# Mutating an antibody Fv against a DUF721 domain-containing protein

Target, a bacterial DUF721 domain-containing protein: MDKLSDFLNSSLNNKGLSGATGGAVVCFWADEWGKGRFKPISYFRGVLKVSVDSASAAQELQMESHKLIKHLNLIAAQNNGPKVREIRIVNIE

Starting Fv: VH: EVKLLESGPGLVQPSQTLSLTCTVSGFSLTSYIVSWVRQPPGKGLEWIAAIYLLGPTEYNSALKSRLSINRDTSKSQVFLKMNSLQTEDTAIYFCTRDGLPDSFDYWGPGTMVTVSS VL: DIQMTQSPPSLSASLGDKVTITCQASQDINKFLAWYQQKPGKAPRQLIRYASQLELGTPSRFSGSGSGRDFSFSISNVASEDIASYYCLQSKGSPTFGAGTKLEIK

Predicted starting complex, target first:
Amino acid sequence: MDKLSDFLNSSLNNKGLSGATGGAVVCFWADEWGKGRFKPISYFRGVLKVSVDSASAAQELQMESHKLIKHLNLIAAQNNGPKVREIRIVNIE
Amino acid sequence: EVKLLESGPGLVQPSQTLSLTCTVSGFSLTSYIVSWVRQPPGKGLEWIAAIYLLGPTEYNSALKSRLSINRDTSKSQVFLKMNSLQTEDTAIYFCTRDGLPDSFDYWGPGTMVTVSS
Amino acid sequence: DIQMTQSPPSLSASLGDKVTITCQASQDINKFLAWYQQKPGKAPRQLIRYASQLELGTPSRFSGSGSGRDFSFSISNVASEDIASYYCLQSKGSPTFGAGTKLEIK
């Protein structure tokens, strides 16, 4: 949780974005999970959109996506954050 | 090389608290999920708790009121507590890594816990 | 919680037979199901992930299929080293194992 605290403190100190930061928080934690294997693009109404750089990366993400959703929702429950229902791959290079 | 090793008390009495430690090597606790799974003698596997890479925890709903899972990432250790032990908690306790994609890909050898008066 | 109903509880097979084990989920789990082999006195070993994908090192005589609620696991050309208990595991929700199937060779 230290990285989230740093992110939130920086965001709050710069602009006071607490009301607008829910989707950014989802993307931040998805990026921490992914460790560069995919790129979070956006979050809207339960859908996290991501891009990957290969078909094999897309397949791996598809097979682990339920764990990512579960992880993000455990974080959301602890922080009153937005829930994720779906990971959607929107770009494959 | 990925390894997990459980350690625990072996024999405990009913109503006491079980404390187990899983020591891991070859991977970071901040990059993988670690779970505890138990198996009573001659019976099937039961998942009991997990701690996720970024710290959130998940528990088997039937056991949740008696369970606590924690970790020390700097020592590569995961800890399981189970309160109010009963003889039905007698089992081999495994720690296991939840690999990516979804699998329990590495397991410790397990530690036997006997709950007996 | 999601319950997994695994059948049969035990099987007896001859060398070279084909055997099939089934698991049924109490609700839709997509393809988030794995199959494990556990030999006596050992920790389980994952054979199949994502309902049908063989793990590295799993012999091709093992197979899995299914989606949603109904899943099958088969061993073709059963060999003596296949004596073990087999478990399905769903991970869509909080992980739950099937009750297991003990395979014996006669």

The site is mostly helical. One part includes W29, E32 and W33, with K35 and R37 in a neighbouring loop. The other runs from Q59 to Q78 and mixes hydrophobic residues (M63, L74, I75), histidines (H66, H71) and charges (E60, E64, K67, K70).

Binder residues are marked VH or VL, and unmarked residues belong to the target. Numbering is sequential along each chain and follows no antibody scheme. All structures and binding outcomes here are computational estimates, and none has been measured. Each candidate is made from the reference, the best design so far, and compared with it.

1. Q: What does VH Y52W/L54Y with VL S94D do? In the starting Fv, VH Y52 rests on H71 and L74, VH L54 touches W29, E32 and H71, and VL S94 has no steady partner. A: This candidate is expected to be a weaker binder. VH W52 adds W33, K67 and K70, and both VL D94 and VH E58 form salt bridges with K70. However, VH Y54 keeps only W29, VH I33 leaves W33, and VH P56 leaves H71 and I75. The lost packing may outweigh the new charge pairs.

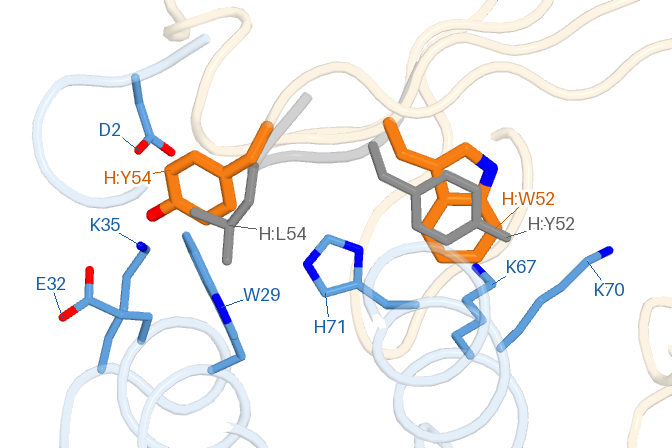
VH Y52W/L54Y near W29, E32, K70 and H71, with old side chains gray, new ones orange and target residues blue. These views use one predicted model apiece and draw its polar contacts as dashes; a bond that most other predictions lack is treated as absent in the text.

2. Q: What if VH Y52L alone replaces the ring that lies against H71 and L74? A: A much weaker binder is expected. The complex cannot be modelled with confidence, so the new contacts are unknown. Leucine is hydrophobic, but it may lack the broad, flat face this patch suits.

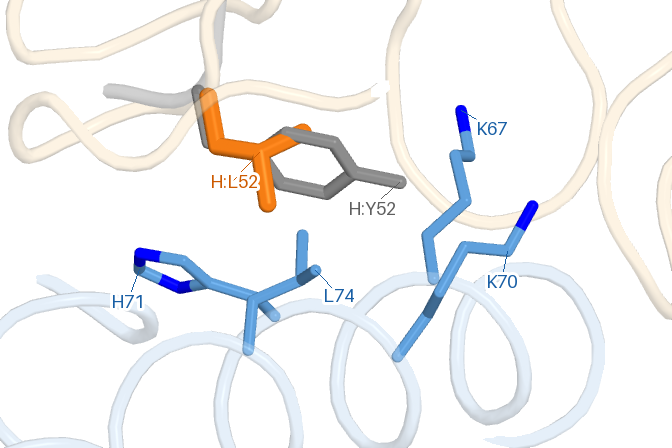
VH Y52L overlaid on the reference pose, with K67, K70, H71 and L74.

3. Q: How does VH I33N with VL R49Q/S91F fare? VH I33 touches W33, and the framework residue VL R49 grazes M63. VL S91 hydrogen-bonds to H66 and, through its backbone, to K70. A: The prediction is for a far weaker binder, and no reliable pose emerges. Losing a hydrophobic contact or crowding a polar one could be responsible, but the mutations cannot be judged separately.

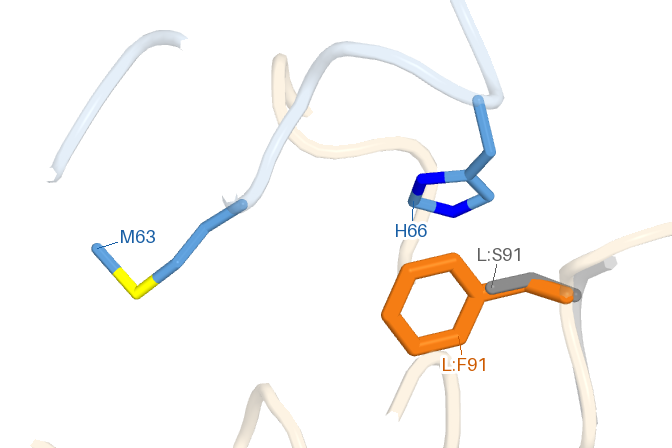
VL S91F overlaid on the reference pose, beside M63 and H66.

4. Q: What does VH Y52W do by itself at the CDR-H2 contact with H71 and L74? A: Predicted binding is about the same, so the tyrosine stays. Tryptophan also reaches W33, K67 and K70, and VH E58 pairs with K70, but VH I33 loses W33 and VL S91 loses its backbone bond to K70. Given the leucine result, an aromatic ring seems to be what matters here. The decline in candidate 1 probably involves its other mutations.

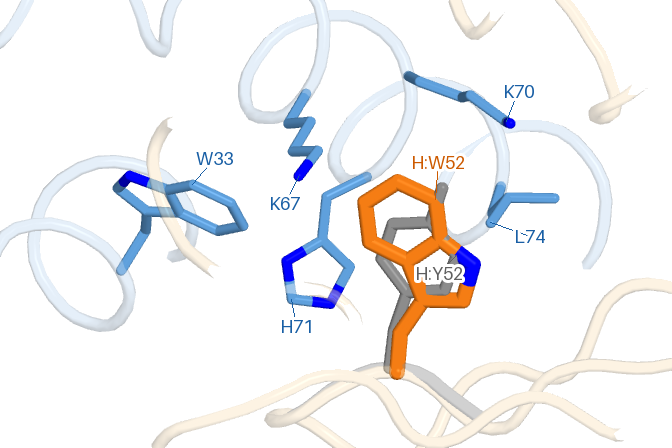
VH Y52W among W33, K67, K70, H71 and L74.

5. Q: What follows from VL G93A, where the CDR-L3 backbone hydrogen-bonds to K70? A: No real change in binding is expected, and the mutation is not kept. Alanine makes the same bond, which needs no side chain, and its methyl group is apparently tolerated.

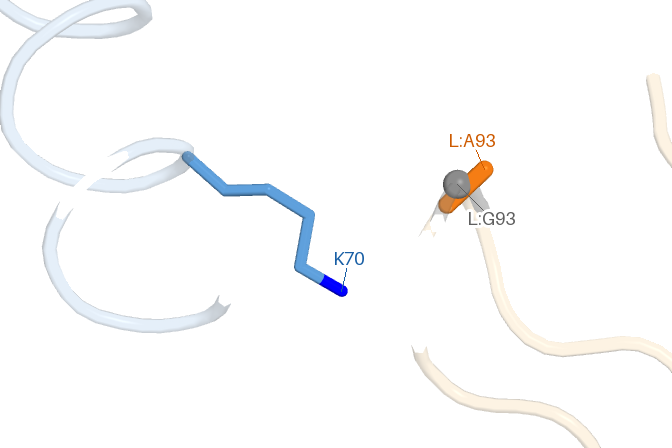
VL G93A beside K70.

6. Q: What about VL S91T, at the serine that bonds to H66 and K70? A: This candidate is expected to bind about as well as the reference, which stands. Threonine preserves both bonds, probably because it also offers a small side chain with a hydroxyl. Elsewhere, VH I33 loses touch with W33.

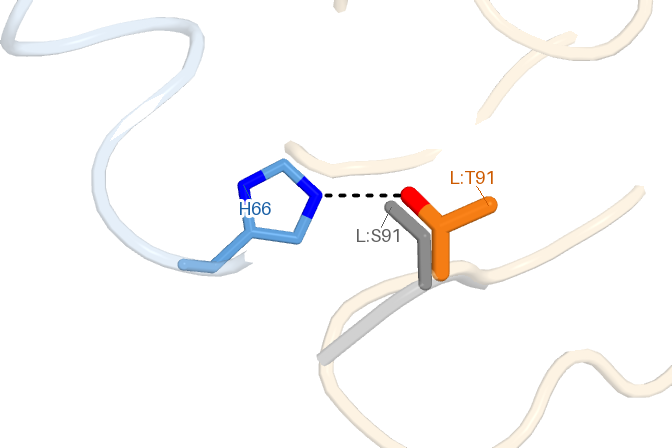
VL S91T beside H66.

7. Q: What happens with VH S31W/L100Y and VL F32M? VH S31 only brushes K35, VH L100 sits against W33, and VL F32 covers M63 and H66. A: The expected result is a weaker binder. VH W31 lies against K35, while VH Y100 spreads over W33, R37, E60, L61 and E64 and bonds to the L61 backbone. VL M32 keeps H66, but neither it nor VH P101 holds M63. Uncovering that methionine may cost more than the added contacts return.

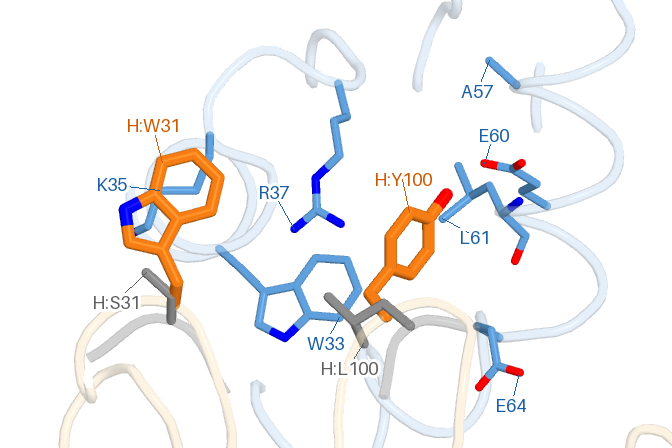
VH S31W/L100Y with W33, K35, R37, E60, L61 and E64.

8. Q: How does VH L54A/L100F with VL F32W compare? VH L54 meets W29, E32 and H71, VH L100 meets W33, and VL F32 meets M63 and H66. A: It is expected to be a stronger binder and becomes the reference. VH A54 touches W29, H71 and I75, with a backbone hydrogen bond to H71. VH F100 lies on W33 and E64, and VL W32 keeps H66 while bonding to the M63 backbone. VH S31 also gains a backbone bond to K35, and VH E58 a salt bridge with K70. Alanine may let CDR-H2 settle closer while the rings fill space elsewhere, but the credit belongs to the set.

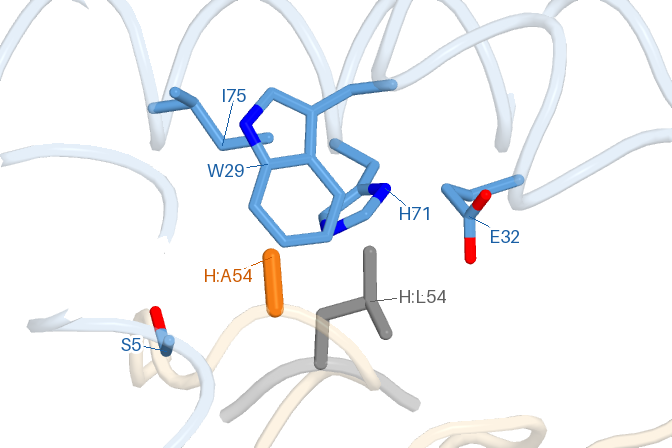
VH L54A with W29, E32, H71 and I75.

9. Q: What comes of VL S91D, whose serine now bonds to H66 through both side chain and backbone? A: A stronger binder is expected, and the mutation is carried forward. Aspartate still bonds to H66 and adds a salt bridge with K67, which plausibly outweighs the nearby like charge of E64. Elsewhere, VH S103 and VL R49 engage E64, and VL Q53 bonds to Q59. Since threonine made little difference in the earlier background, charge is the likely advantage.

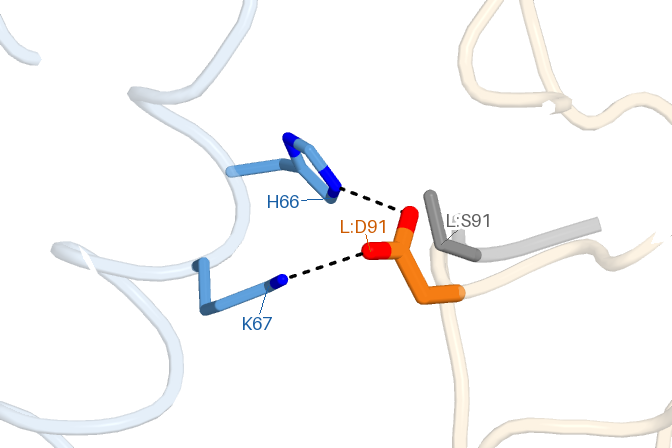
VL S91D with H66 and K67.

10. Q: What is the effect of VH A54D/D98T/F100S? VH A54 contacts W29, H71 and I75, and VH D98 forms a salt bridge with K67. VH F100 now nestles among W33, G34, R37, F38, E60, L61 and E64. A: This candidate is expected to be a much weaker binder. VH D54 keeps its neighbours and bonds to H71, but VH T98 touches K67 without pairing charges, and VH S100 offers only a hydrogen bond to E64. The lost aromatic packing and salt bridge are likely causes, though neither is tested alone.

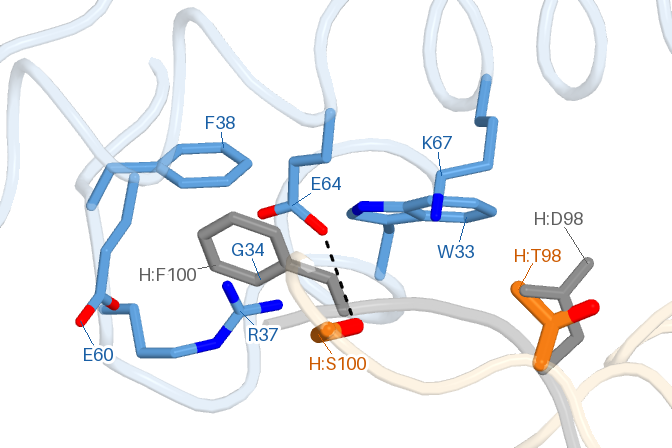
VH D98T/F100S with W33, R37, F38, E60, E64 and K67.

11. Q: Where does VH P101L/S103G with VL D91K lead? VH P101 leans on R37 and E60, VH S103 bonds to E64 and K67, and VL D91 engages H66 and K67. A: Predicted binding is far weaker, with no dependable model of the complex. A lysine facing K67 could turn attraction into repulsion, though the CDR-H3 mutations may also disturb their loop.

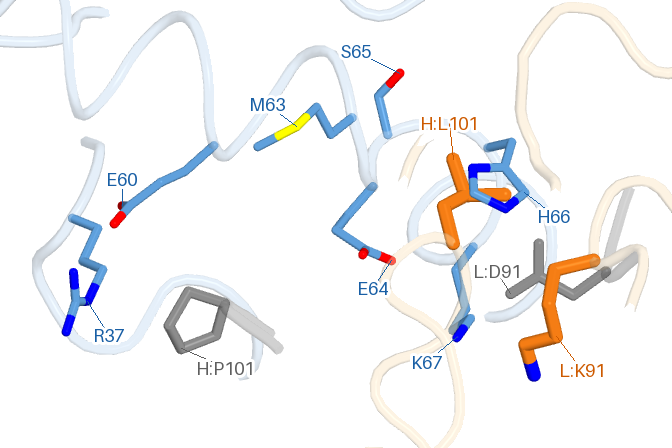
VH P101L and VL D91K overlaid on the reference pose, with R37, E60, E64, H66 and K67.

12. Q: What does VH P101A do to the CDR-H3 contact with R37 and E60? A: The candidate is expected to be a stronger binder and takes over as the reference. Alanine lies against M63 instead. VH F100 gives up G34, R37 and F38 but gains a backbone bond to K67, VH I33 returns to W33, and VL W32 regains its bond to the M63 backbone. Removing proline's constraint may let the loop seat more comfortably.

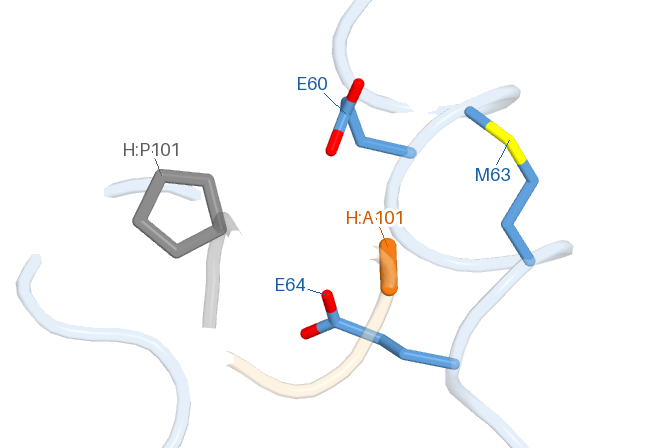
VH P101A with E60, M63 and E64, the old binder overlaid on the new pose.

13. Q: How does VL Y50F affect the CDR-L2 ring resting on M63? A: Expected binding is essentially unchanged, and the tyrosine is retained. Phenylalanine covers M63 too, suggesting that the ring does the work and the hydroxyl adds little.

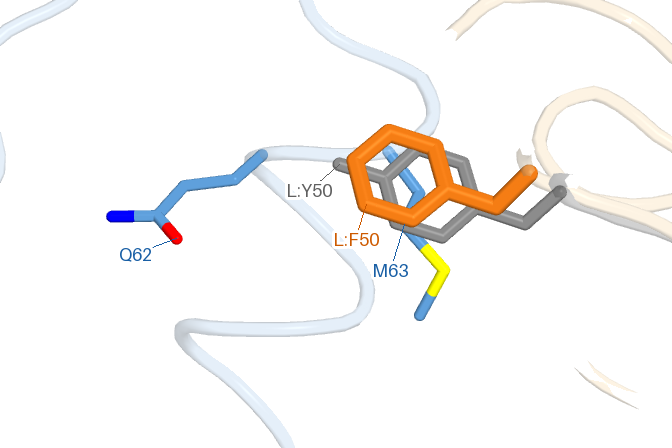
VL Y50F beside Q62 and M63.

14. Q: What results from VH Y52R/E58K with VL S94I? VH Y52 lies on H71 and L74, VH E58 pairs with K70, and VL S94 scarcely reaches K70. A: A far weaker binder is expected, and its placement on the target is uncertain. New positive charges near K70 and the loss of the aromatic ring are both plausible reasons.

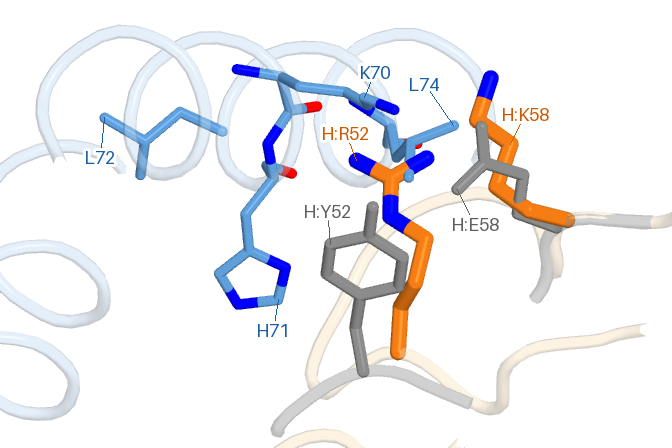
VH Y52R/E58K overlaid on the reference pose, with K70, H71, L72 and L74.

15. Q: What about VH Y32M, at a CDR-H1 tyrosine lying against K35? A: Binding is predicted to stay about level, so the reference is unchanged. Methionine only skims K35, which suggests that this packing contributes little.

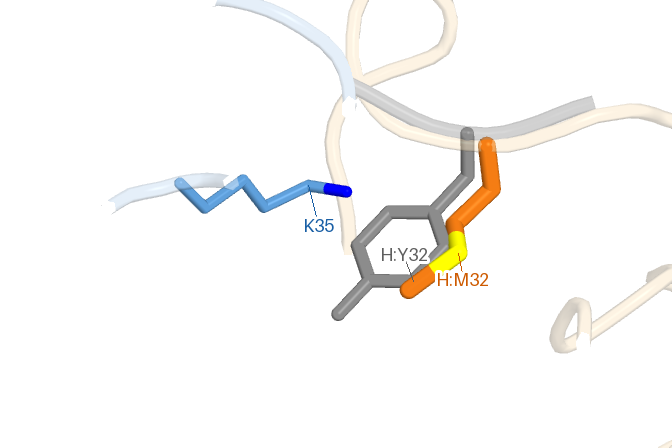
VH Y32M beside K35.

The best design overall is candidate 12, which carries VH L54A/L100F/P101A and VL F32W/S91D. It is expected to be a much stronger binder than the starting Fv, and its interface is modelled with confidence.

Final Fv: VH: EVKLLESGPGLVQPSQTLSLTCTVSGFSLTSYIVSWVRQPPGKGLEWIAAIYLAGPTEYNSALKSRLSINRDTSKSQVFLKMNSLQTEDTAIYFCTRDGFADSFDYWGPGTMVTVSS VL: DIQMTQSPPSLSASLGDKVTITCQASQDINKWLAWYQQKPGKAPRQLIRYASQLELGTPSRFSGSGSGRDFSFSISNVASEDIASYYCLQDKGSPTFGAGTKLEIK

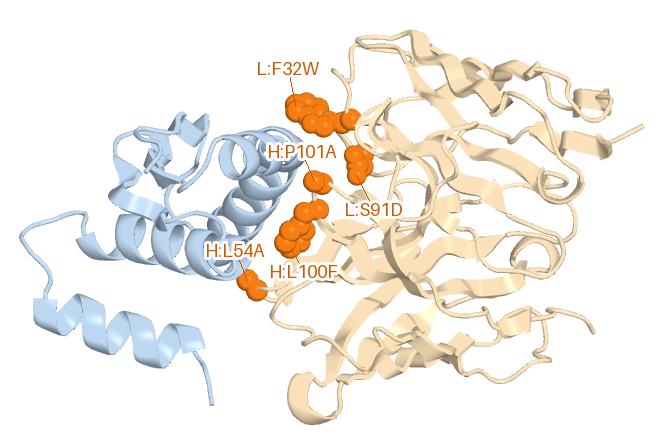
The whole final complex, with the target pale blue, the binder pale orange and side chains that differ from the start as orange spheres.

Against this target, the predictions favor acidic side chains facing the helical lysines: VH D98 and VL D91 at K67, and VH E58 at K70. They also favor aromatic rings at VH 52 against H71 and L74, VH 100 against W33, VL 32 against H66 and VL 50 against M63. Alanine suits VH 101 beside M63 and VH 54 beside W29, H71 and I75. Only VL S91D and VH P101A show a benefit in isolation, while the other retained mutations are supported as a group.

The predictions argue against leucine at VH 52. Less directly, through combined mutations, they also argue against positive charges facing K67 or K70, a bulky ring at VL 91, a small polar residue at VH 100 and leaving M63 less covered. Larger side chains that touch more of the target do not reliably improve predicted binding when neighbouring contacts are lost in exchange.